# Editing an antibody Fv against a thioredoxin family protein from Bacillota

Target sequence: MEELIMNNPISIVYFSGSTCGACDAIKEKILYIIKDYNEIKFLEINAIENKVLASRNDIFSLPILLLFINGKETLRFGRYFDILEFKNSINRYYNLIYK

Starting heavy (HC) and light (LC) variable domains, each numbered sequentially: VH: EVQLVESGGGLVQPGGSLRLSCAASGFSLRYYDMSWVRQAPGKGLEWVSLIGISGNSIYYADSVKGRFTISRDNSKNTLYLQMNSLRAEDTAVYYCAREFDFLVEIGQGVWGQGTLVTVSS VL: DIQMTQSPSSLSASVGDRVTITCQASQDIDDYLNWYQQKPGKAPKLLIYDASGRLTGVPSRFSGSGSGTDFTFTISSLQPEDIATYYCQQDDIAPLTFGQGTKVEIK

Predicted starting complex, target first:
Amino acid sequence: MEELIMNNPISIVYFSGSTCGACDAIKEKILYIIKDYNEIKFLEINAIENKVLASRNDIFSLPILLLFINGKETLRFGRYFDILEFKNSINRYYNLIYK
Amino acid sequence: EVQLVESGGGLVQPGGSLRLSCAASGFSLRYYDMSWVRQAPGKGLEWVSLIGISGNSIYYADSVKGRFTISRDNSKNTLYLQMNSLRAEDTAVYYCAREFDFLVEIGQGVWGQGTLVTVSS
Amino acid sequence: DIQMTQSPSSLSASVGDRVTITCQASQDIDDYLNWYQQKPGKAPKLLIYDASGRLTGVPSRFSGSGSGTDFTFTISSLQPEDIATYYCQQDDIAPLTFGQGTKVEIK
């Protein structure tokens, strides 16, 4: 996790769990949205198997998507996140960094 | 200890307004989806509204859209429900509720005790 | 909106009986189904999450099963302290609708 965040200007860390039925569906939506942004790195973490890491990042429910910009958590999205808000945020930060 | 305490209920006339508060202690409410749920006397539970972790994740039941506004103030660790244009059918006990925390596995979830809103002429 | 239909609306059973409550969703909600217990004058209490996940501290006589549209909540051996109203709730898509409730009584 830390190496990904520090080495990439834009990173997405997606916390999921084996008991989370919607986690796969939301992951597919995320991956579909970011497929056109090749500089964005994606990492999925099983929070149930990595509870210390989840706790360190204030992950108390699943799924949680963290957006890191230049090593800093900039946005946090939960189970009921707005797809349009996510798309607009990705487009804005990608253009600011790579355009 | 993890706790939610609702306040601000009372008697109000139809067309009036009330603001409910839900004070959280023992956890930071910014990291959870938060809901309001109501129960009319002798009736079942009705979900009212949710505010998610991200700032634009706000949802309402159709019965309250345009009249009720959910918000939170993370610096005060408090959830709010502004209720305008109140109707007799809004009479209920209003609960605030926090999403289940998988890390602690608390066996009851976190709900407040409820606050009664009575809308009557 | 997703409608949640519980059955039965009330039941009466003896201590030690197996109690079964069903909940049907108007569309596929995968396993995003919760079961709540509410005793008179109290706030609801979550017992089962994700259709079958039992919270820590919830007695093992409580269980849930199902996926898609058809869900079942079971009390394997009814106890006097289980007198309550039980609700299903879907939490797949807002509005996060509840079933109408099932009142469980002894005798």
């Amino acid at each position: 996790m830390e190496e990904l965040i520090m080495n990439n200007p834009i990173s997405i860390v997606y916390f999921s769990g084996s008991t989370c039925g919607a986690c796969d569906a939301i992951k597919e939506k995320i991956l579909y949205i970011i497929k056109d942004y090749n500089e964005i790195k994606f990492l999925e973490i099983n929070a149930i198997e990595n509870k210390v890491l989840a706790s360190r990042n204030d992950i108390f429910s699943l799924p949680i998507l963290l957006l890191f910009i230049n090593g800093k958590e900039t946005l946090r999205f939960g189970r009921y996140f707005d797809i349009l808000e996510f798309k607009n945020s990705i487009n804005r930060y990608y253009n600011l960094i790579y355009k | 200890e993890v706790q939610l305490v609702e306040s601000g209920g009372g008697l109000v006339q139809p067309g009036g307004s009330l603001r409910l508060s839900c004070a959280a202690s023992g956890f930071s409410l910014r990291y959870y989806d938060m809901s309001w749920v109501r129960q009319a006397p002798g009736k079942g539970l009705e979900w009212v509204s949710l505010i998610g972790i991200s700032g634009n994740s706000i949802y309402y039941a159709d019965s309250v859209k345009g009249r009720f506004t959910i918000s939170r103030d993370n610096s005060k660790n408090t959830l709010y429900l502004q209720m305008n244009s109140l109707r007799a059918e809004d009479t209920a006990v209003y609960y605030c509720a926090r999403e289940f925390d998988f890390l602690v596995e608390i066996g009851q979830g976190v709900w407040g005790q409820g606050t009664l809103v009575t809308v009557s002429s | 909106d997703i409608q949640m239909t519980q059955s039965p609306s009330s039941l009466s059973a003896s201590v030690g009986d197996r109690v079964t409550i069903t909940c049907q969703a108007s569309q596929d909600i995968d396993d995003y189904l919760n079961w709540y217990q509410q005793k008179p004058g109290k706030a609801p209490k979550l017992l089962i999450y994700d259709a079958s996940g039992r919270l820590t501290g919830v007695p093992s006589r409580f269980s849930g099963s199902g996926s898609g549209t058809d869900f079942t909540f079971t009390i394997s051996s009814l106890q006097p302290e289980d007198i309550a109203t039980y609700y299903c709730q879907q939490d797949d898509i807002a509005p996060l609708t509840f079933g109408q409730g099932t009142k469980v009584e002894i005798k």

All structures and binding effects here are computed predictions, not experimental measurements.

## HC Y32F

Q: What happens when this CDR-H1 tyrosine loses its hydroxyl?

A: Predicted binding is essentially unchanged. Either ring rests against target Phe60, so the hydroxyl seems dispensable. The starting design remains the reference.

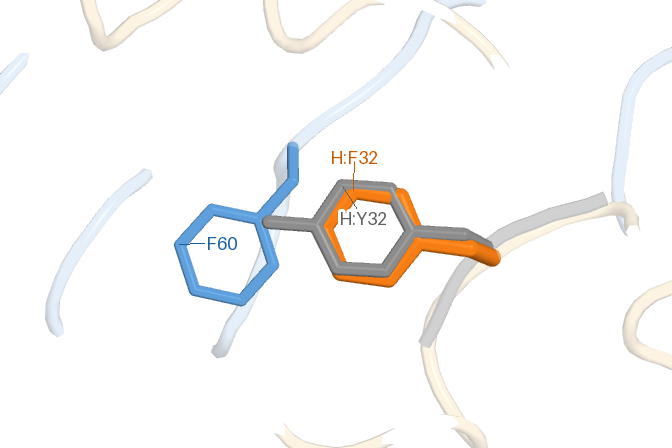
HC Y32F beside target Phe60, with old side chains in gray, new ones in orange and target residues in blue. Dashes in these pictures mark polar contacts in a single prediction; the text follows the consensus of the predictions, so the two can differ.

## HC Y59Q + L103V + E105L, LC D50Y

Q: How does this mutant, edited across three loops, fare?

A: Predicted binding is far weaker, and the mutant is dropped. In the reference, HC Tyr59 grips target Tyr80, HC Leu103 lies against target Lys51, Ser55 and Phe60, and HC Glu105 pairs with that lysine. The mutant cannot be placed reliably, so its contacts offer no explanation.

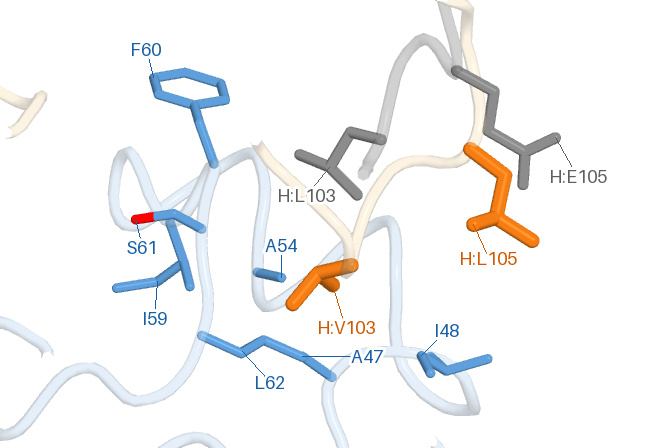
HC L103V + E105L, overlaid on the reference pose near target Ala54, Ile59 and Phe60.

## HC Y31H + L50M + L103N, LC D91I

Q: What do these four edits do together?

A: Predicted binding holds level, so the reference stays. HC His31 gives up the tyrosine's hydrogen bond to target Asp58, and HC Asn103 makes no lasting contact. HC Met50 still meets target Tyr80, while the backbone of LC Ile91 bonds to target Arg79 as well as Tyr80. Losses and gains may cancel.

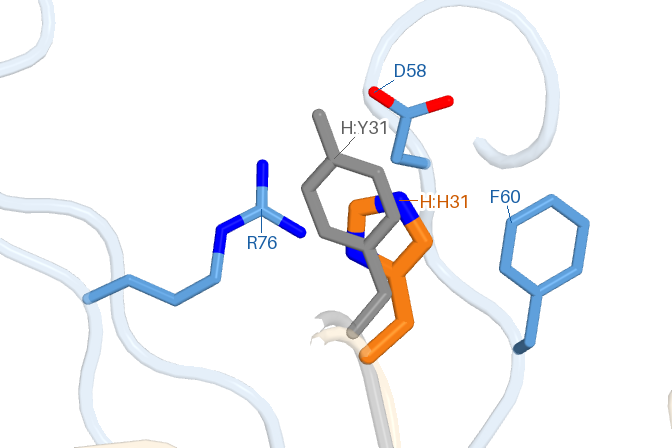
HC Y31H with target Asp58, Phe60 and Arg76.

## HC F100T, LC Y32D

Q: What follows from replacing two aromatics with small polar residues?

A: The pair is predicted to improve binding and becomes the reference. LC Tyr32 touched target Ala22 and hydrogen-bonded to its backbone; LC Asp32 instead forms a salt bridge with target Arg79. HC position 100 only grazes the target either way, and HC Asp33 now reaches target Tyr80. The charge pairing is a plausible cause, though neither edit is tested alone.

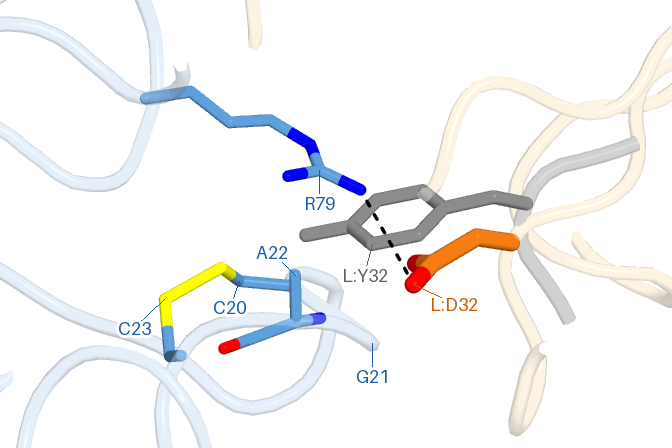
LC Y32D with target Ala22 and Arg79.

## HC L50F, LC D91P

Q: How do a phenylalanine and a proline fare beside target Tyr80?

A: They are predicted to impair binding severely and are discarded. HC Phe50 still touches Tyr80, but HC Asp33 no longer does. LC Pro91 keeps the backbone bond to Tyr80 and loses the one to target Arg79. Extra bulk and a constrained backbone may both distort this pocket.

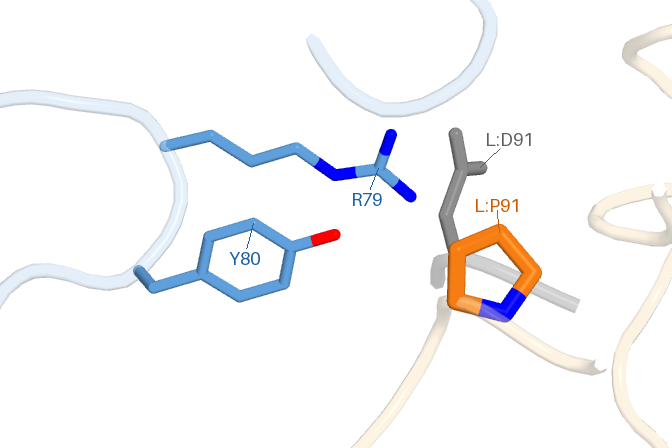
LC D91P with target Arg79 and Tyr80.

## HC G52S

Q: What does a small side chain do at this CDR-H2 glycine?

A: Predicted binding is weaker, so glycine stays. HC Ser52 only brushes target Tyr80, while HC Ser54 loses touch with target Phe77 and HC Asn56 bonds to target Glu85 by side chain instead of backbone. This version of the loop seems to shift to accommodate serine.

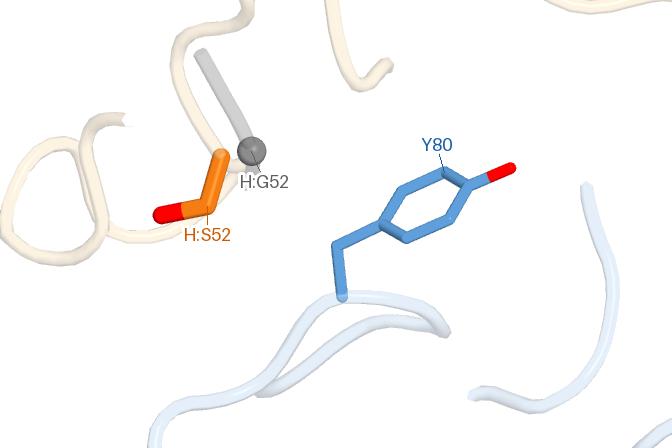
HC G52S near target Tyr80.

## HC D33E + V104E + I106R, LC D92L

Q: What comes of lengthening one acid and rearranging other charges?

A: Predicted binding is stronger, and this mutant is the new reference. HC Glu33 keeps the aspartate's contact with target Tyr80 and, being longer, hydrogen-bonds to the backbone of target Arg79. HC Arg106 reaches target Phe60, which the isoleucine did not, and LC Leu92 meets target Ala22. HC position 104 stays out of contact. The credit cannot be divided among the edits.

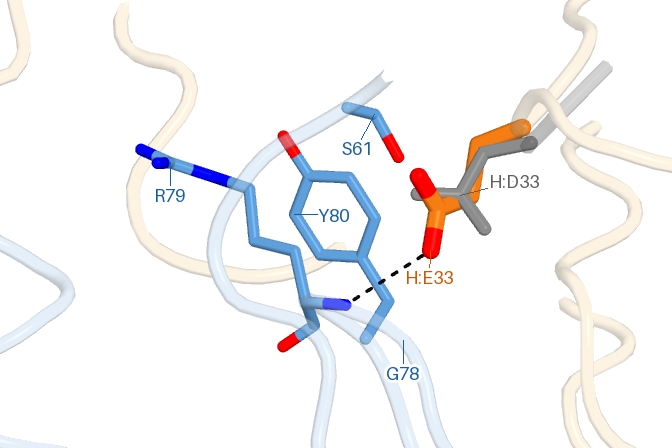
HC D33E with target Ser61, Arg79 and Tyr80.

## HC E33M + L50I

Q: What if both of these neighbors of target Tyr80 change?

A: Predicted binding falls sharply, and the reference stands. Both still touch Tyr80, but HC Met33 cannot reproduce the glutamate's hydrogen bond to the target Arg79 backbone. That loss may matter, as may the branched shape of HC Ile50.

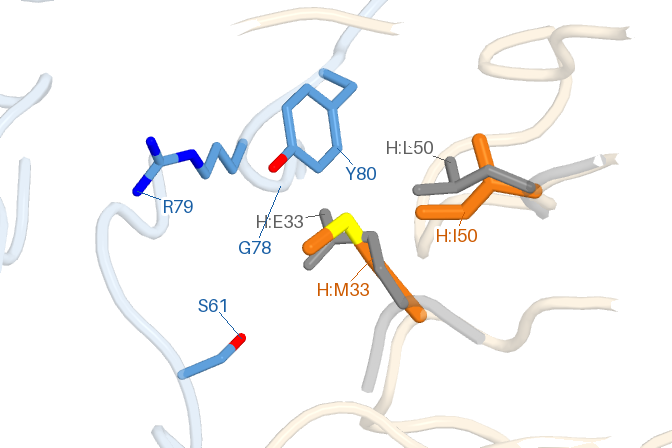
HC E33M + L50I with target Arg79 and Tyr80.

## HC Y59S + T100S, LC D50T + D92L's leucine to threonine (L92T)

Q: How does a set of serines and threonines perform?

A: It is predicted to impair binding and is not kept. HC Ser59 loses both the tyrosine's packing against target Tyr80 and its hydrogen bond to that residue's backbone. LC Thr92 gives up target Ala22, and the other positions remain marginal. The missing ring is a likely contributor.

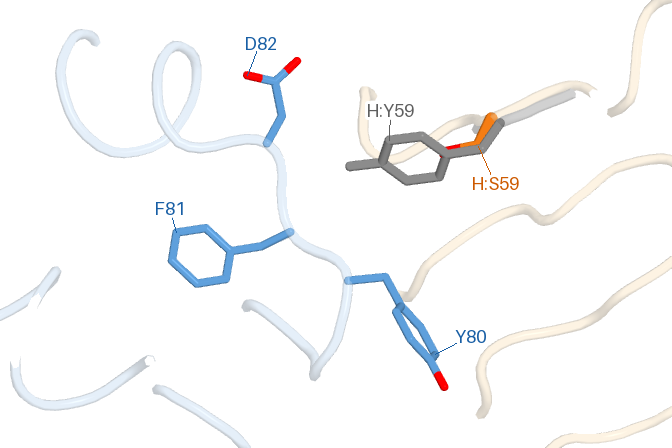
HC Y59S near target Tyr80, Phe81 and Asp82.

## HC S54G + G55P

Q: What does a glycine-proline pair do in CDR-H2?

A: Binding is predicted to improve, making this the reference. HC Gly54 trades the serine's contact with target Phe77 for a backbone-to-backbone hydrogen bond with target Arg76. HC Pro55 nestles against target Leu75, Phe77 and Glu85, where glycine had little to offer. HC Ile53 also gains Phe77 and a backbone bond to target Gly78. Flexible glycine beside rigid proline probably shapes the turn to fit this strand edge.

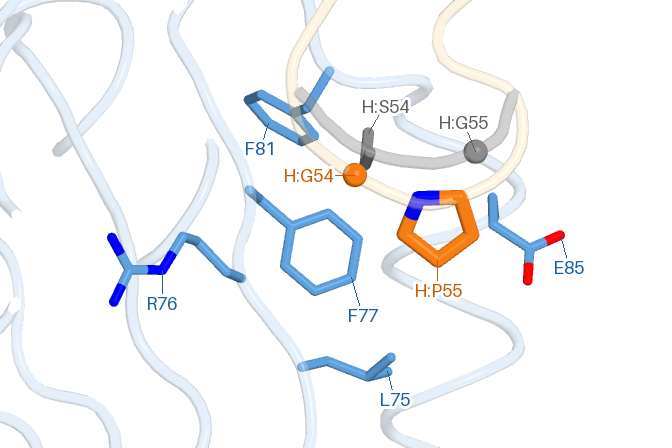
HC S54G + G55P with target Leu75, Arg76, Phe77 and Glu85.

## HC G52S in the reshaped loop

Q: How does the same serine behave with new neighbors?

A: This time predicted binding is about equal, and glycine is retained. HC Ser52 now touches target Tyr80 and bonds to its backbone, but HC Ser57 switches its own bond from Tyr80 to target Asp82, and HC Leu103 leaves target Phe60. Contacts appear to be traded, and the edit's effect depends on its surroundings.

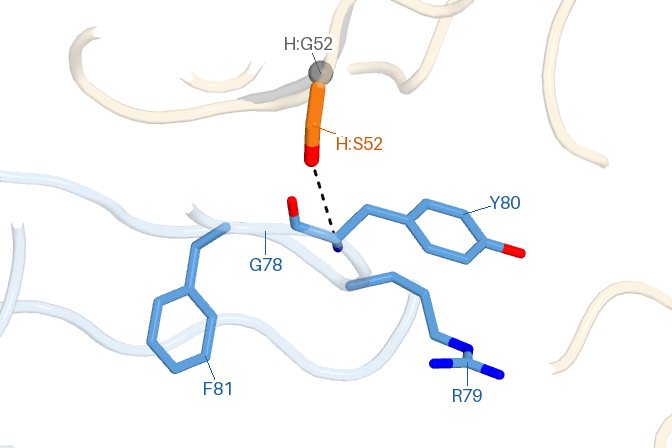
HC G52S with target Arg79, Tyr80 and Phe81.

## HC S57N + D101H + F102W + L103G

Q: What happens when the CDR-H3 tip is rewritten along with HC Ser57?

A: Predicted binding is much weaker, and the edits are dropped. HC Trp102 touches target Ala47, Ile48, Ser61 and Leu62, but HC His101 and Gly103 both give up target Phe60. HC Asn57 loses the serine's bond to the target Tyr80 backbone. The larger ring apparently cannot make up for these losses.

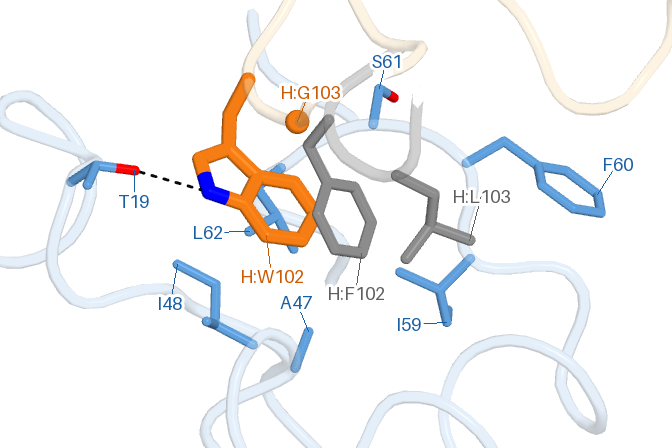
HC F102W + L103G with target Ala47, Ile48, Phe60 and Leu62.

## HC N56S, LC A94P

Q: What is the net effect of one edit in each chain?

A: Predicted binding barely moves, leaving the reference in place. HC Ser56 stays against target Asp82 and Glu85 but lacks the asparagine's hydrogen bond to Asp82. LC Pro94 reaches target Tyr80, which alanine did not. The two effects may offset each other.

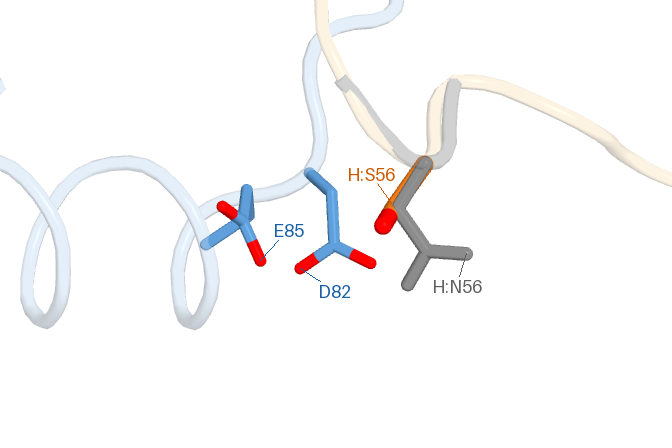
HC N56S with target Asp82 and Glu85.

## HC S57M + Y59I + E99V, LC D30N

Q: How does a more hydrophobic heavy-chain surface fare?

A: The mutant is predicted to impair binding greatly and is set aside. HC Met57 finds target Phe77, Phe81 and Asp82, but neither it nor HC Ile59 can hydrogen-bond through its side chain to the target Tyr80 backbone as before. The other edited positions are peripheral. Nonpolar contact seems a poor substitute for those bonds.

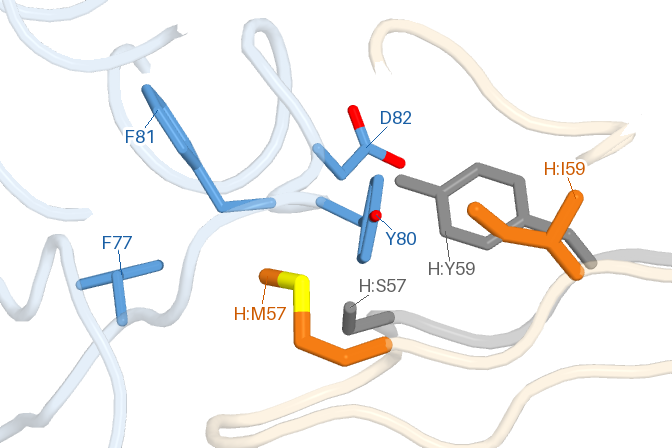
HC S57M + Y59I with target Phe77, Tyr80, Phe81 and Asp82.

## LC A94P

Q: What does this proline do alone?

A: It is predicted to improve binding and joins the reference. Its ring again lies against target Tyr80, where alanine made no lasting contact. This suggests that HC N56S masked the benefit earlier.

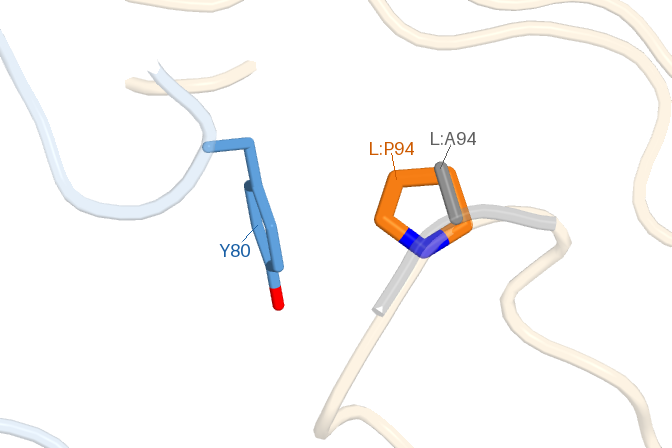
LC A94P beside target Tyr80.

## HC Y31D + N56H + S57I + D101W

Q: What results from editing all three heavy-chain loops?

A: Predicted binding drops steeply, so the reference holds. HC Asp31 loses the tyrosine's contacts with target Asp58 and Arg76, and may be repelled by Asp58. HC Ile57 forfeits the bond to target Tyr80, and HC His56 shifts from target Asp82 to Glu85. HC Trp101 leaves target Phe60 for Leu62 and Arg79, while HC Phe102 loses its backbone bond to Phe60. No single cause stands out.

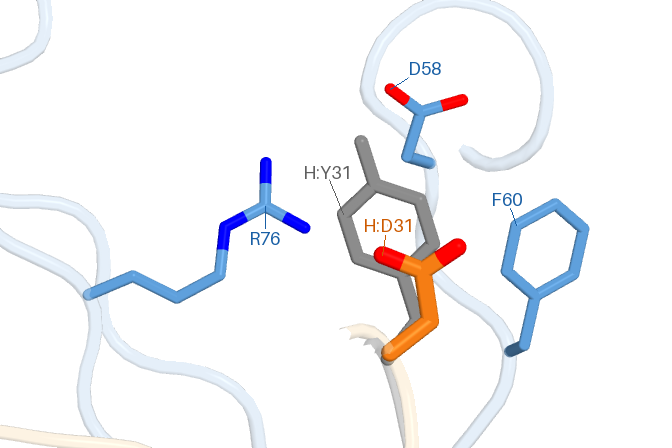
HC Y31D with target Asp58, Phe60 and Arg76.

## HC L50P + N56E

Q: How do a proline and an acid fare in CDR-H2?

A: Predicted binding is far weaker, and neither is kept. HC Glu56 sits against target Asp82 and Glu85, where like charges probably repel. HC Pro50 still touches target Tyr80 but may disturb its own strand, since HC Ile53 loses packing against target Phe77 and Gly78.

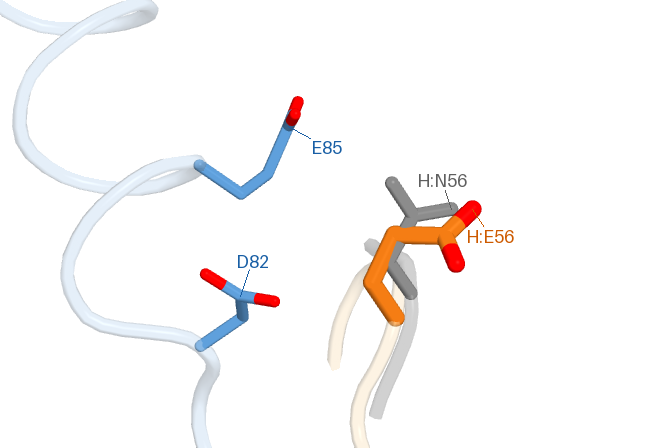
HC N56E with target Asp82 and Glu85.

## HC Y59G

Q: What does removing this side chain alone do?

A: It is predicted to impair binding, so tyrosine stays. The ring contact and hydrogen bond with target Tyr80 vanish, and HC Glu33 loses a bond to target Ser61. This isolates a contribution from HC Tyr59, consistent with every earlier mutant that replaced it.

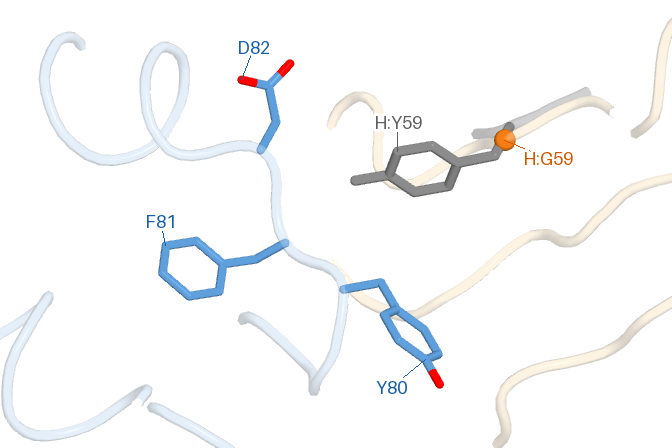
HC Y59G near target Tyr80, Phe81 and Asp82.

## The final design

The best design carries HC D33E + S54G + G55P + F100T + V104E + I106R and LC Y32D + D92L + A94P. Its modelled interface is confident, and its predicted binding is far stronger than at the start.

Final sequences: VH: EVQLVESGGGLVQPGGSLRLSCAASGFSLRYYEMSWVRQAPGKGLEWVSLIGIGPNSIYYADSVKGRFTISRDNSKNTLYLQMNSLRAEDTAVYYCARETDFLEERGQGVWGQGTLVTVSS VL: DIQMTQSPSSLSASVGDRVTITCQASQDIDDDLNWYQQKPGKAPKLLIYDASGRLTGVPSRFSGSGSGTDFTFTISSLQPEDIATYYCQQDLIPPLTFGQGTKVEIK

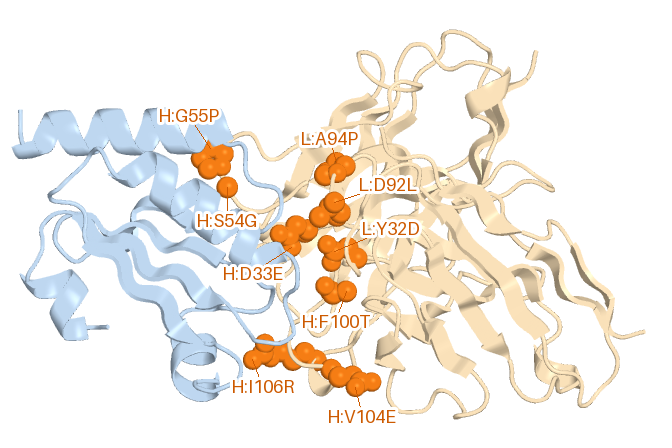
The final complex, with the target in pale blue, the binder in pale orange and changed side chains as orange spheres.

## What this target wants

The predictions favor surrounding target Tyr80 with HC Leu50 and Tyr59 and LC Pro94 and Leu96, while the hydroxyls of HC Ser57 and Tyr59 bond to its backbone. Neighboring Arg79 suits acids: LC Asp32 and Asp91 pair with its charge, and HC Glu33 reaches its backbone.

Along target Leu75 to Gly78, the models favor the HC Ile53-Gly54-Pro55 turn, which combines backbone pairing with nonpolar contact. Target Phe60 is met by aromatics at HC 31, 32 and 102, with HC Asp101 and Arg106 alongside.

The predictions argue against removing HC Tyr59. More tentatively, since these edits came in groups, they disfavor acids facing target Asp58, Asp82 or Glu85, nonpolar replacements for HC Glu33 or Ser57, tryptophans at the CDR-H3 tip, and phenylalanine, isoleucine or proline at HC 50.